# Substitutions in a minibinder against a cadherin domain of human protocadherin alpha-C2

Target cadherin domain: LEDSYSIYIQENNLPGVLLCTVQATDPDEKENAEVTYSLLEREIQGLPVTSYVSINSASGSLYAVNSFDYEKFREFFVTVEAQDKGSPPLSSTVTANVYVVDMNDHAPHI

Starting minibinder, 80 residues: QLHINFNPPLGTQIYKNDKDFFRGPKKDKRRIKRYLLRELKKAKKSGDKKLIKLVKRNMKRYDRFFKEILKIFLKKLAAQ

Here is the predicted structure of the unmutated complex.
């Protein structure tokens, strides 16, 4: 059975804030393998996932595109695909539940 | 098959399989509170009123953050 992840992020974040960094390794090849990262396409509330999050294909850094508002948007799924440059190439996916946490503060929302 | 891990910054909390949810968040909350208390002492020593306000605001935000994470976890547990 694959592992599951729950990611908790704060609402009213600055656009472009780093949410986390994804790291993929090959247990059979412990050396420095080159890995690329991508988000599997899906719709979240009628918009593509890339309207909410962005991933750097080289670093695996996952960023918030805009500020999240708990009153409008509380949770979603993100699926990250990692693929190495092996011969043959190996790939894996992981899906995480992302929860937008109610901060009840006075951060700017505009 | 590649083995995938997540590395969060302080403003994000990640729990794998909810296995250590009760102990993990409590440990993380304590560590972050200690860090912010040290930052508050530095800010007070500097006399920078804007920095003091920022640190105090961050302390309130993190306290709320962990309380709300626990609420979400309890809702998930009750639903199963």
């Amino acid at each position: 059975l694959e592992d599951s992840y729950s990611i908790y992020i704060q609402e009213n974040n600055l656009p472009g804030v780093l949410l986390c960094t994804v790291q993929a390794t090959d247990p059979d090849e412990k050396e420095n393998a080159e890995v690329t990262y991508s988000l599997l396409e899906r719709e979240i509330q009628g918009l593509p996932v890339t309207s909410y999050v962005s991933i750097n294909s080289a670093s695996g850094s996952l960023y918030a595109v805009n500020s999240f508002d708990y009153e409008k948007f509380r949770e979603f799924f993100v699926t990250v695909e990692a693929q190495d440059k092996g011969s043959p190439p190996l790939s894996s996916t992981v899906t995480a539940n992302v929860y937008v946490v109610d901060m009840n503060d006075h951060a700017p929302h505009i | 098959q590649l083995h995938i891990n997540f590395n969060p910054p302080l403003g994000t909390q990640i729990y794998k399989n909810d296995k250590d949810f009760f102990r993990g968040p409590k440990k993380d909350k304590r560590r972050i509170k200690r860090y912010l208390l040290r930052e508050l002492k530095k800010a007070k020593k500097s006399g920078d009123k804007k920095l003091i306000k920022l640190v105090k605001r961050n302390m309130k935000r993190y306290d709320r953050f962990f309380k709300e994470i626990l609420k979400i976890f309890l809702k998930k547990l009750a639903a199963q």

The site on protocadherin alpha-C2 consisted mostly of β-strands. The binder's first strand paired with the backbone of target Thr21, Gln23 and Thr25, and its second with target Ser6 and Tyr8. Its second helix lay across target Tyr8, Tyr99 and Val101, reaching the loop from Asp102 to Asp105.

All structures and binding outcomes here are predictions, with no experimental measurements behind them. Each variant was made from, and compared with, the best design so far, called the template.

## The second helix and accompanying loop and strand positions

Changing binder threonine 12 to isoleucine and arginine 64 to tyrosine was predicted to disfavor binding. Thr12 had hydrogen-bonded to the backbone of target Leu19, whereas isoleucine, lacking a hydroxyl, only packed against target Leu19 and Ile9. Binder Tyr64 still touched target Met103 but lost arginine's salt bridge and hydrogen bond to Asp102 and its contact with Asn104. Either loss of polar bonding could explain the decline.

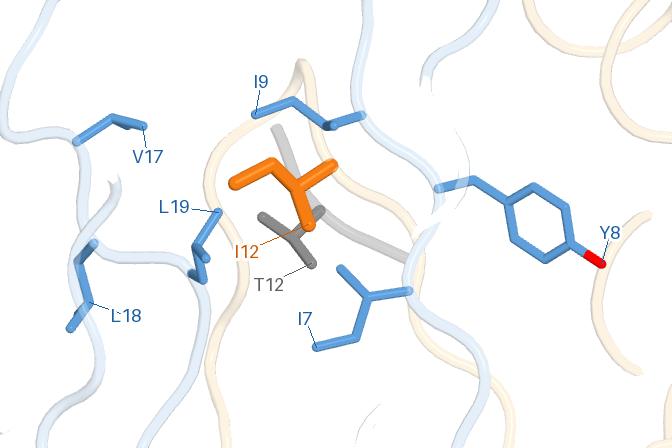
Binder threonine 12 to isoleucine, with the old side chain gray, the new one orange and target residues, including Ile9 and Leu19, blue. Only one of the repeated predictions is pictured each time, with dashes for its possible hydrogen bonds; the text follows the consensus of the predictions, so the two can differ.

When the binder took on arginine 57 to alanine and phenylalanine 65 to isoleucine, its predicted engagement was severely impaired. No reliable bound arrangement emerged. Binder Arg57 had only grazed the target, while Phe65 had rested against target Tyr8, Ile9, Gln10, Val101 and Met103. Loss of that broad ring seemed the likelier cause, although the substitutions were not separated.

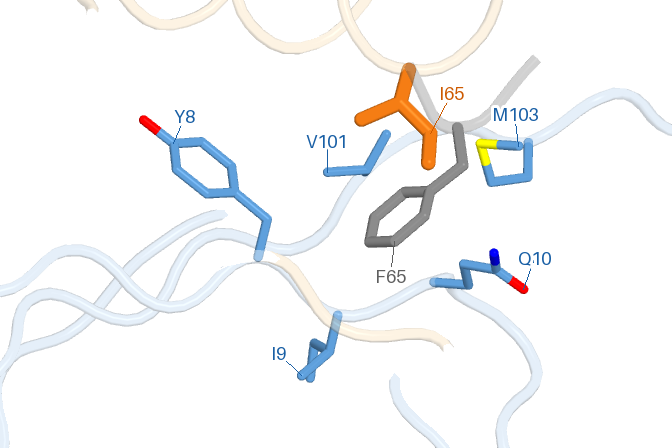
Binder phenylalanine 65 to isoleucine, beside target Tyr8, Val101 and Met103.

Modelled binding after changing binder isoleucine 72 to tyrosine was far weaker. Ile72 had packed against target Tyr8 and Tyr99, and the variant could not be placed with confidence. The space beside those rings may suit a compact aliphatic group better than a long aromatic one with a polar tip.

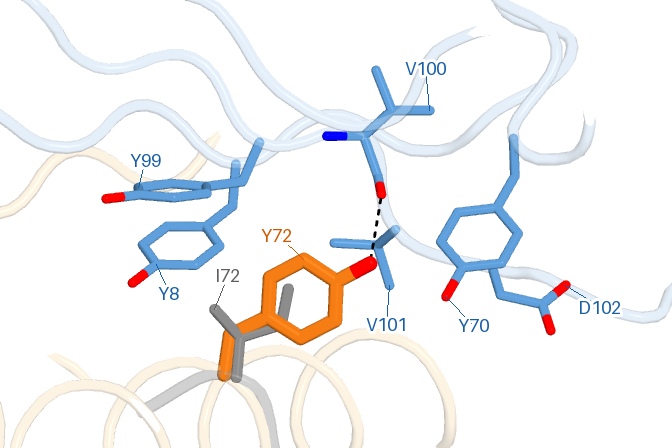
Binder isoleucine 72 to tyrosine, near target Tyr8 and Tyr99.

With asparagine 17 to threonine and phenylalanine 65 to glutamine, the binder was predicted to hold the target much less firmly. Its position became uncertain. Binder Asn17 had bonded to target Ser4 through the backbone, which threonine could in principle also do. Glutamine replaced the ring covering target Tyr8, Val101 and Met103 with a polar amide, plausibly a poor match for that surface.

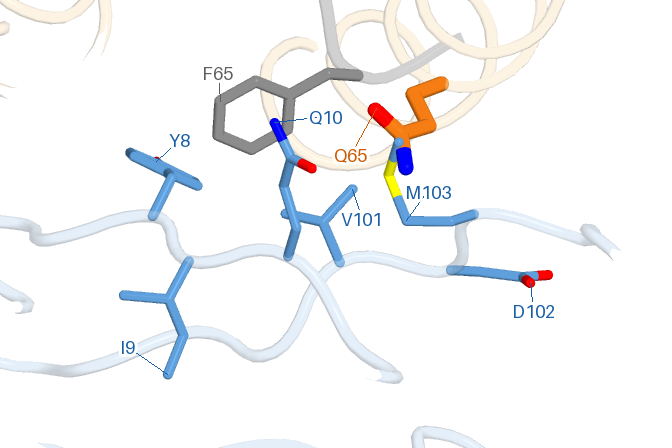
Binder phenylalanine 65 to glutamine, laid onto the template's pose beside target Tyr8, Val101 and Met103.

Substituting phenylalanine 65 to arginine and isoleucine 72 to proline within the binder's second helix strongly disfavored computed binding. No dependable complex was obtained. Arginine would bring charge to the largely nonpolar patch around target Tyr8, and proline, lacking a backbone amide hydrogen, could distort the helix where it met target Tyr99.

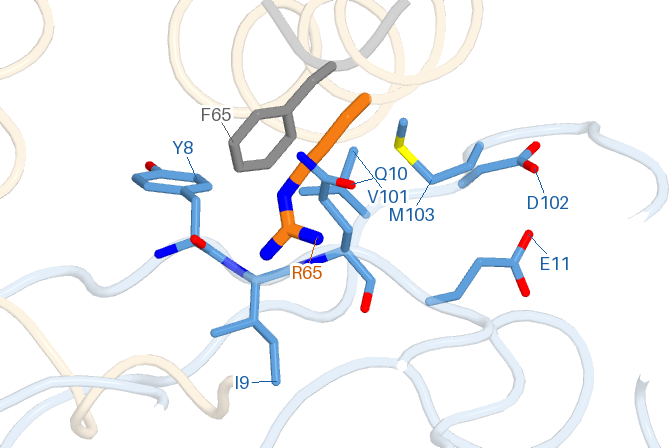
Binder phenylalanine 65 to arginine, overlaid on the template's pose near target Tyr8, Gln10 and Met103.

Once the binder carried phenylalanine 65 to lysine and glutamate 68 to leucine, its expected engagement was greatly impaired. Binder Glu68 had touched target Val101 while lying near the similarly charged Asp102, so leucine might have relieved a repulsion. Any such benefit was hidden in a variant that also lost the Phe65 ring and had no well-defined placement.

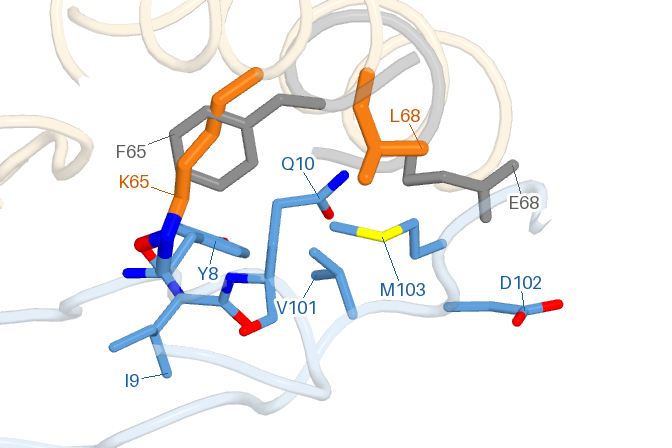
Binder phenylalanine 65 to lysine and glutamate 68 to leucine, with target Tyr8, Val101, Asp102 and Met103.

Predicted binding after changing binder asparagine 5 to aspartate and glutamate 68 to aspartate was much weaker. Asn5 had paired with target Gln23 through the backbone. The shorter binder Asp68 might reach target Val101 less well while keeping its charge near Asp102, but the complex was too uncertain to show a cause. The starting design remained the template.

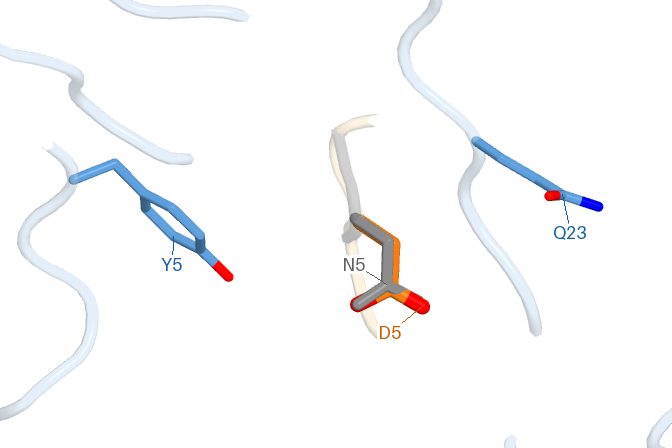
Binder asparagine 5 to aspartate, near target Tyr5 and Gln23.

## The loops flanking the second strand

With proline 9 to glycine, the binder held the target more firmly in the prediction. Pro9 had leaned on target Leu19, whereas Gly9 formed a backbone hydrogen bond with it. Glycine has the amide hydrogen that proline lacks, and its flexibility probably helped extend the neighboring strand pairing. Binder Ile4 also gained contact with target Ala82. This variant became the template.

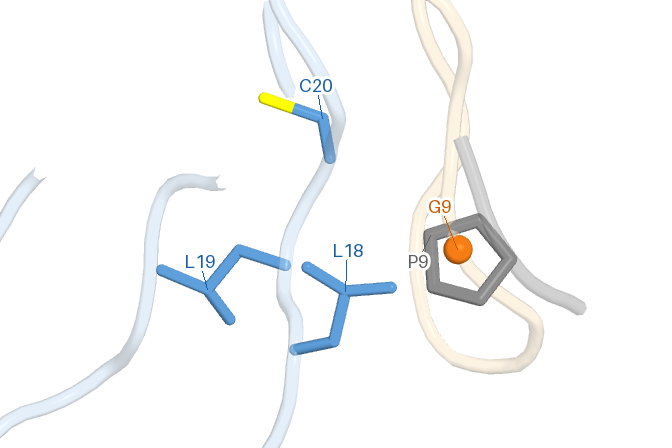
Binder proline 9 to glycine, beside target Leu18, Leu19 and Cys20.

Changing binder lysine 16 to threonine was computed to disfavor binding heavily. In the new template, Lys16 had lain against target Tyr5 and Asp3 and formed a salt bridge with the latter. The variant could not be reliably positioned, perhaps because threonine offered neither the reach nor the charge.

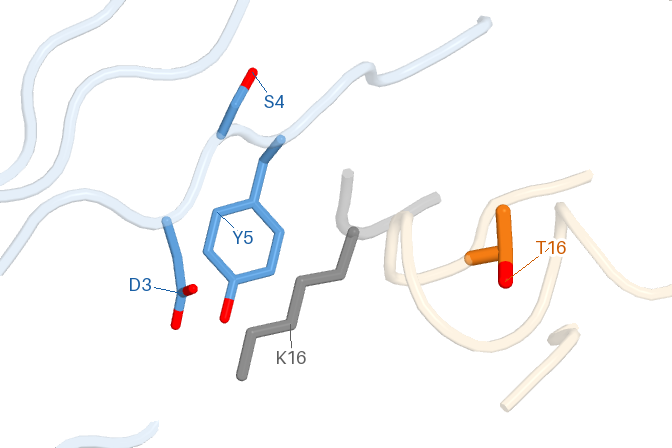
Binder lysine 16 to threonine, laid onto the template's pose near target Asp3, Ser4 and Tyr5.

When the binder instead took on lysine 16 to isoleucine, its modelled engagement was sharply impaired. The bound arrangement was again unresolved, so hydrophobicity alone apparently could not replace lysine beside target Asp3 and Tyr5. Both replacements were uncharged and β-branched, leaving open whether charge or shape mattered more.

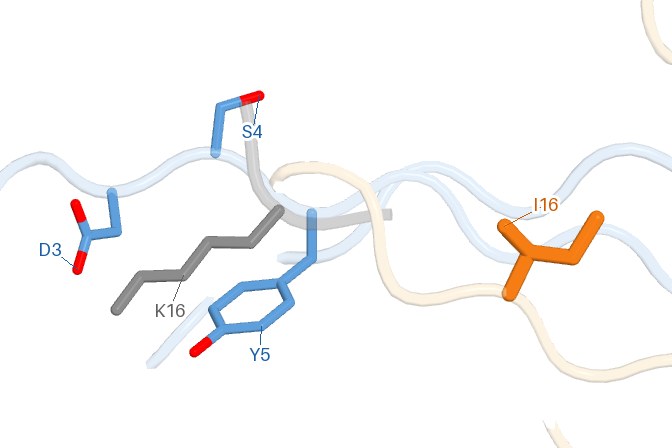
Binder lysine 16 to isoleucine, overlaid on the template's pose by target Asp3 and Tyr5.

## The binder's amino terminus and helices

Computed binding after changing binder glutamine 1 to leucine and isoleucine 69 to phenylalanine was far weaker. Leu1 lost glutamine's hydrogen bond to target Ser92 and only brushed the surface. Binder Phe69 kept the contact with target Tyr8, but binder Arg64 lost its salt bridge and hydrogen bond to target Asp102, possibly because the larger residue shifted the helix. New contacts with target Ser4, Ser6 and Tyr8 did not compensate.

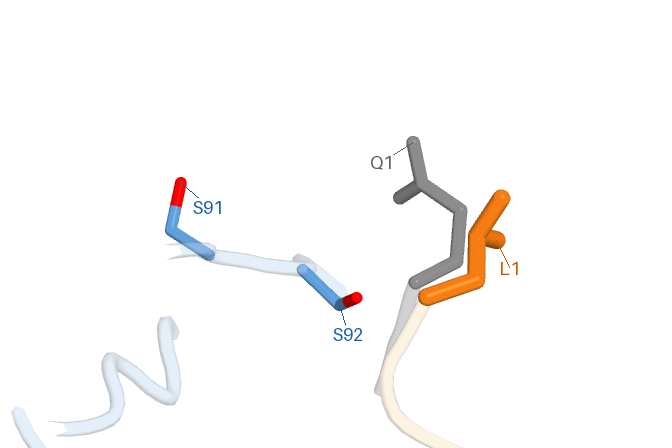
Binder glutamine 1 to leucine, near target Ser91 and Ser92.

With histidine 3 to glutamine, the binder was expected to hold the target about as firmly. The backbone bond to target Thr25 survived while contact with Pro27 disappeared, suggesting that this position worked mainly through its backbone. Elsewhere, binder Asp18 gained a hydrogen bond to target Ser6, and binder Gln1 lost its bond to target Ser92. The substitution was not retained.

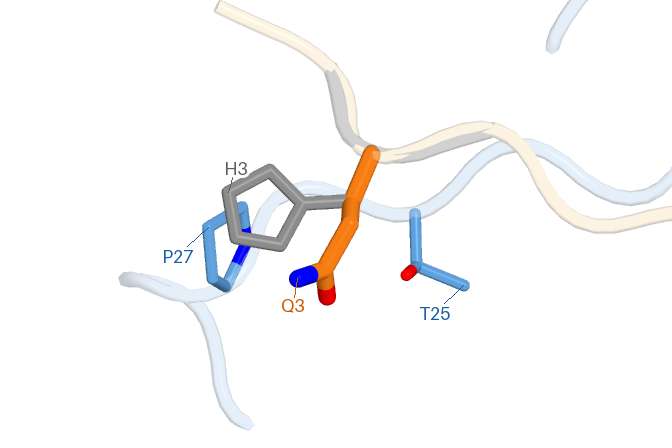
Binder histidine 3 to glutamine, beside target Thr25 and Pro27.

Substituting proline 25 to tyrosine in the binder's first helix favored predicted binding. Neither residue made lasting contact with the target. Binder Asn5 gained a hydrogen bond to target Tyr5, while binder Asn17 lost one to target Ser4, an exchange that did not clearly explain the gain. Removing proline may have steadied the helix. The template now carried Gly9 and Tyr25.

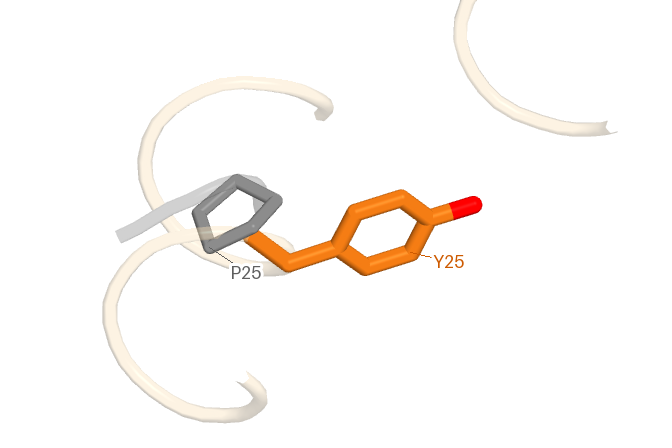
Binder proline 25 to tyrosine, with no target residue close enough to be drawn.

## The paired strands and adjoining pocket

When the binder took on isoleucine 14 to leucine, its predicted engagement was severely impaired. Leu14 still met target Tyr5 and Ile7 but no longer reached Cys20. Because the two side chains are isomers, the result pointed to a need for a particular branching shape.

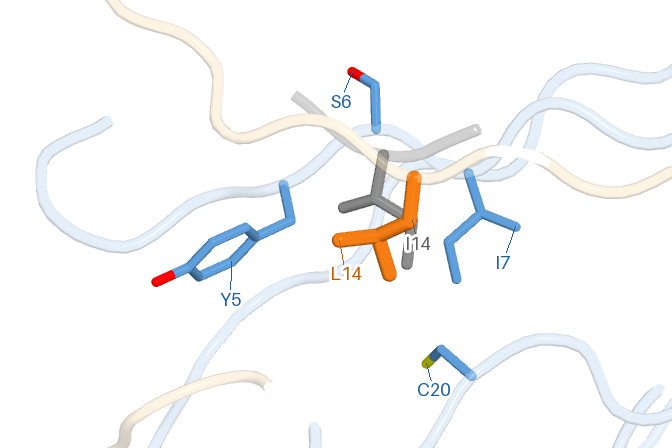
Binder isoleucine 14 to leucine, among target Tyr5, Ile7 and Cys20.

Modelled binding after changing binder asparagine 5 to glutamate was about the same. Backbone pairing with target Gln23 persisted and the hydrogen bond to target Tyr5 was lost, suggesting that the latter contributed little. The template kept Asn5.

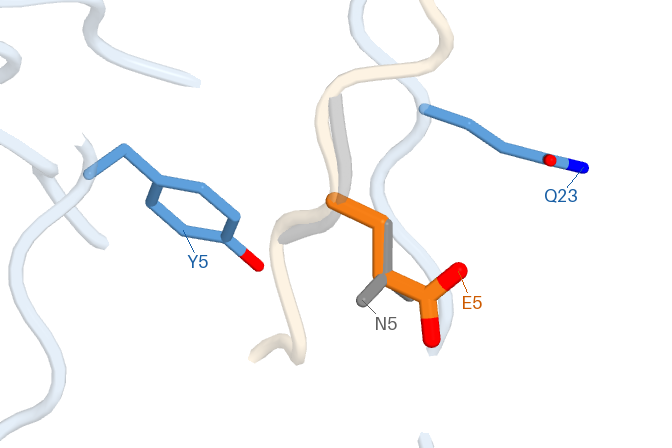
Binder asparagine 5 to glutamate, near target Tyr5 and Gln23.

With leucine 2 to tyrosine, the binder was computed to hold the target far less firmly. Leu2 had occupied a pocket formed by target Ala24, Asp26, Ala82, Gln83 and Leu90, with its backbone bonded to Ser92. Binder Tyr2 instead lay against target Ser6 and Tyr8. The ring was probably too large for the pocket, leading to a different arrangement.

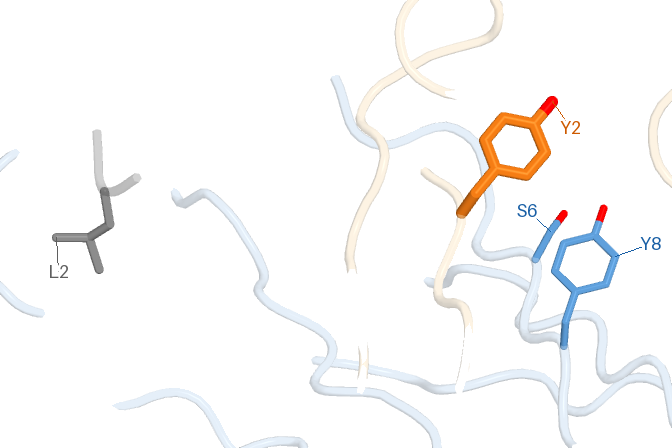
Binder leucine 2 to tyrosine, with the old binder laid onto the new pose near target Ser6 and Tyr8.

Changing asparagine 5 to serine and isoleucine 14 to phenylalanine within the binder's strands strongly disfavored predicted binding. Ser5 lost the bonds to target Gln23 and Tyr5, and binder Phe14, like leucine before it, missed target Cys20. Binder Ile4 and Phe6 also lost their contacts with target Tyr5, although binder Gly11 gained a backbone bond to target Gln10. The bulky ring may have displaced the first strand, but serine could also have contributed.

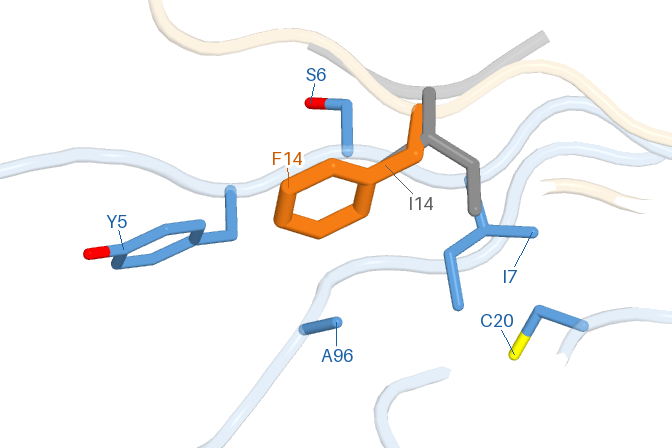
Binder isoleucine 14 to phenylalanine, with target Tyr5, Ile7, Cys20 and Ala96.

## The first helix

Once the binder carried glycine 24 to lysine and aspartate 28 to asparagine, its expected engagement was enhanced. Neither position touched the target consistently, before or after. Binder Arg61 gained a hydrogen bond to the backbone of target Glu11, while the bond from binder Asn5 to target Tyr5 and packing against target Ala96 and Asn104 were lost. These contacts left the gain unexplained, although replacing glycine often stabilizes a helix. Both substitutions were kept.

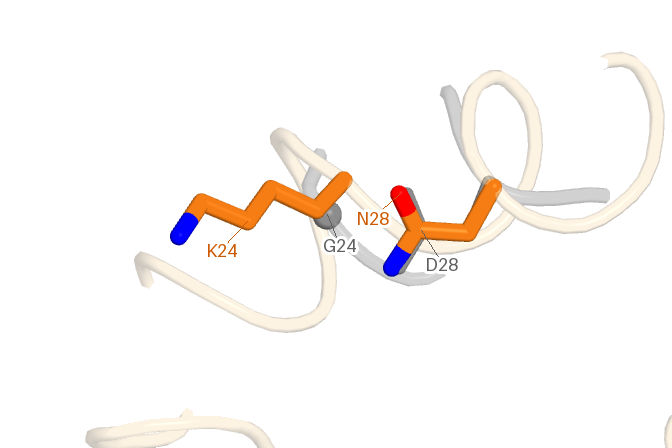
Binder glycine 24 to lysine and aspartate 28 to asparagine, with no target residue near enough to be shown.

## The interface as a whole

The best design combined proline 9 to glycine, glycine 24 to lysine, proline 25 to tyrosine and aspartate 28 to asparagine. It was predicted to bind far better than the starting design, and its interface was modelled with confidence.

Final minibinder: QLHINFNPGLGTQIYKNDKDFFRKYKKNKRRIKRYLLRELKKAKKSGDKKLIKLVKRNMKRYDRFFKEILKIFLKKLAAQ

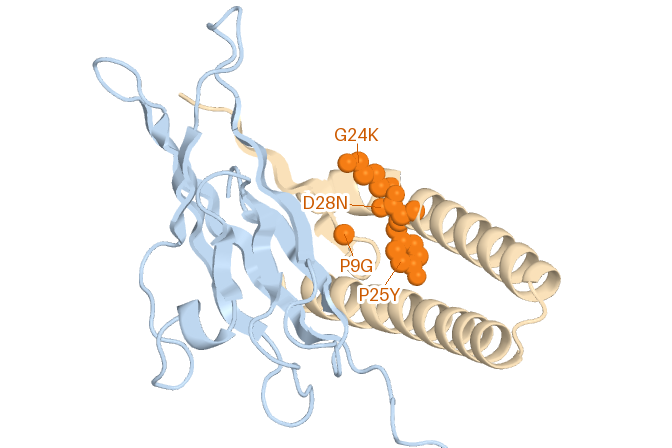
The final complex, with the target pale blue, the binder pale orange and side chains that differ from the start as orange spheres.

The predictions favored a binder that paired its backbone with both target strand edges, with glycine at position 9 adding a bond to target Leu19. Closely fitted aliphatic side chains supported this pairing: leucine at binder position 2, where tyrosine fared poorly, and isoleucine at 14, where even leucine did. Binder Ile4 and Phe6 also packed broadly but were never varied. Positions 3 and 5 tolerated polar replacements that preserved the backbone bonds, while position 16 preferred lysine to shorter, uncharged residues.

On the second helix, the predictions favored isoleucine over tyrosine at 72 and supported keeping aromatic Phe65 against target Tyr8, Val101 and Met103, with binder Arg61 and Arg64 facing target Asp105 and Asp102. That support was less direct, since Phe65 and Arg64 changed only alongside other residues and Arg61 was never changed. Overall, the predictions argued against reshaping well-packed hydrophobic side chains or removing positive charges near the target's aspartates, and tentatively for avoiding proline and glycine in the first helix, even away from the interface.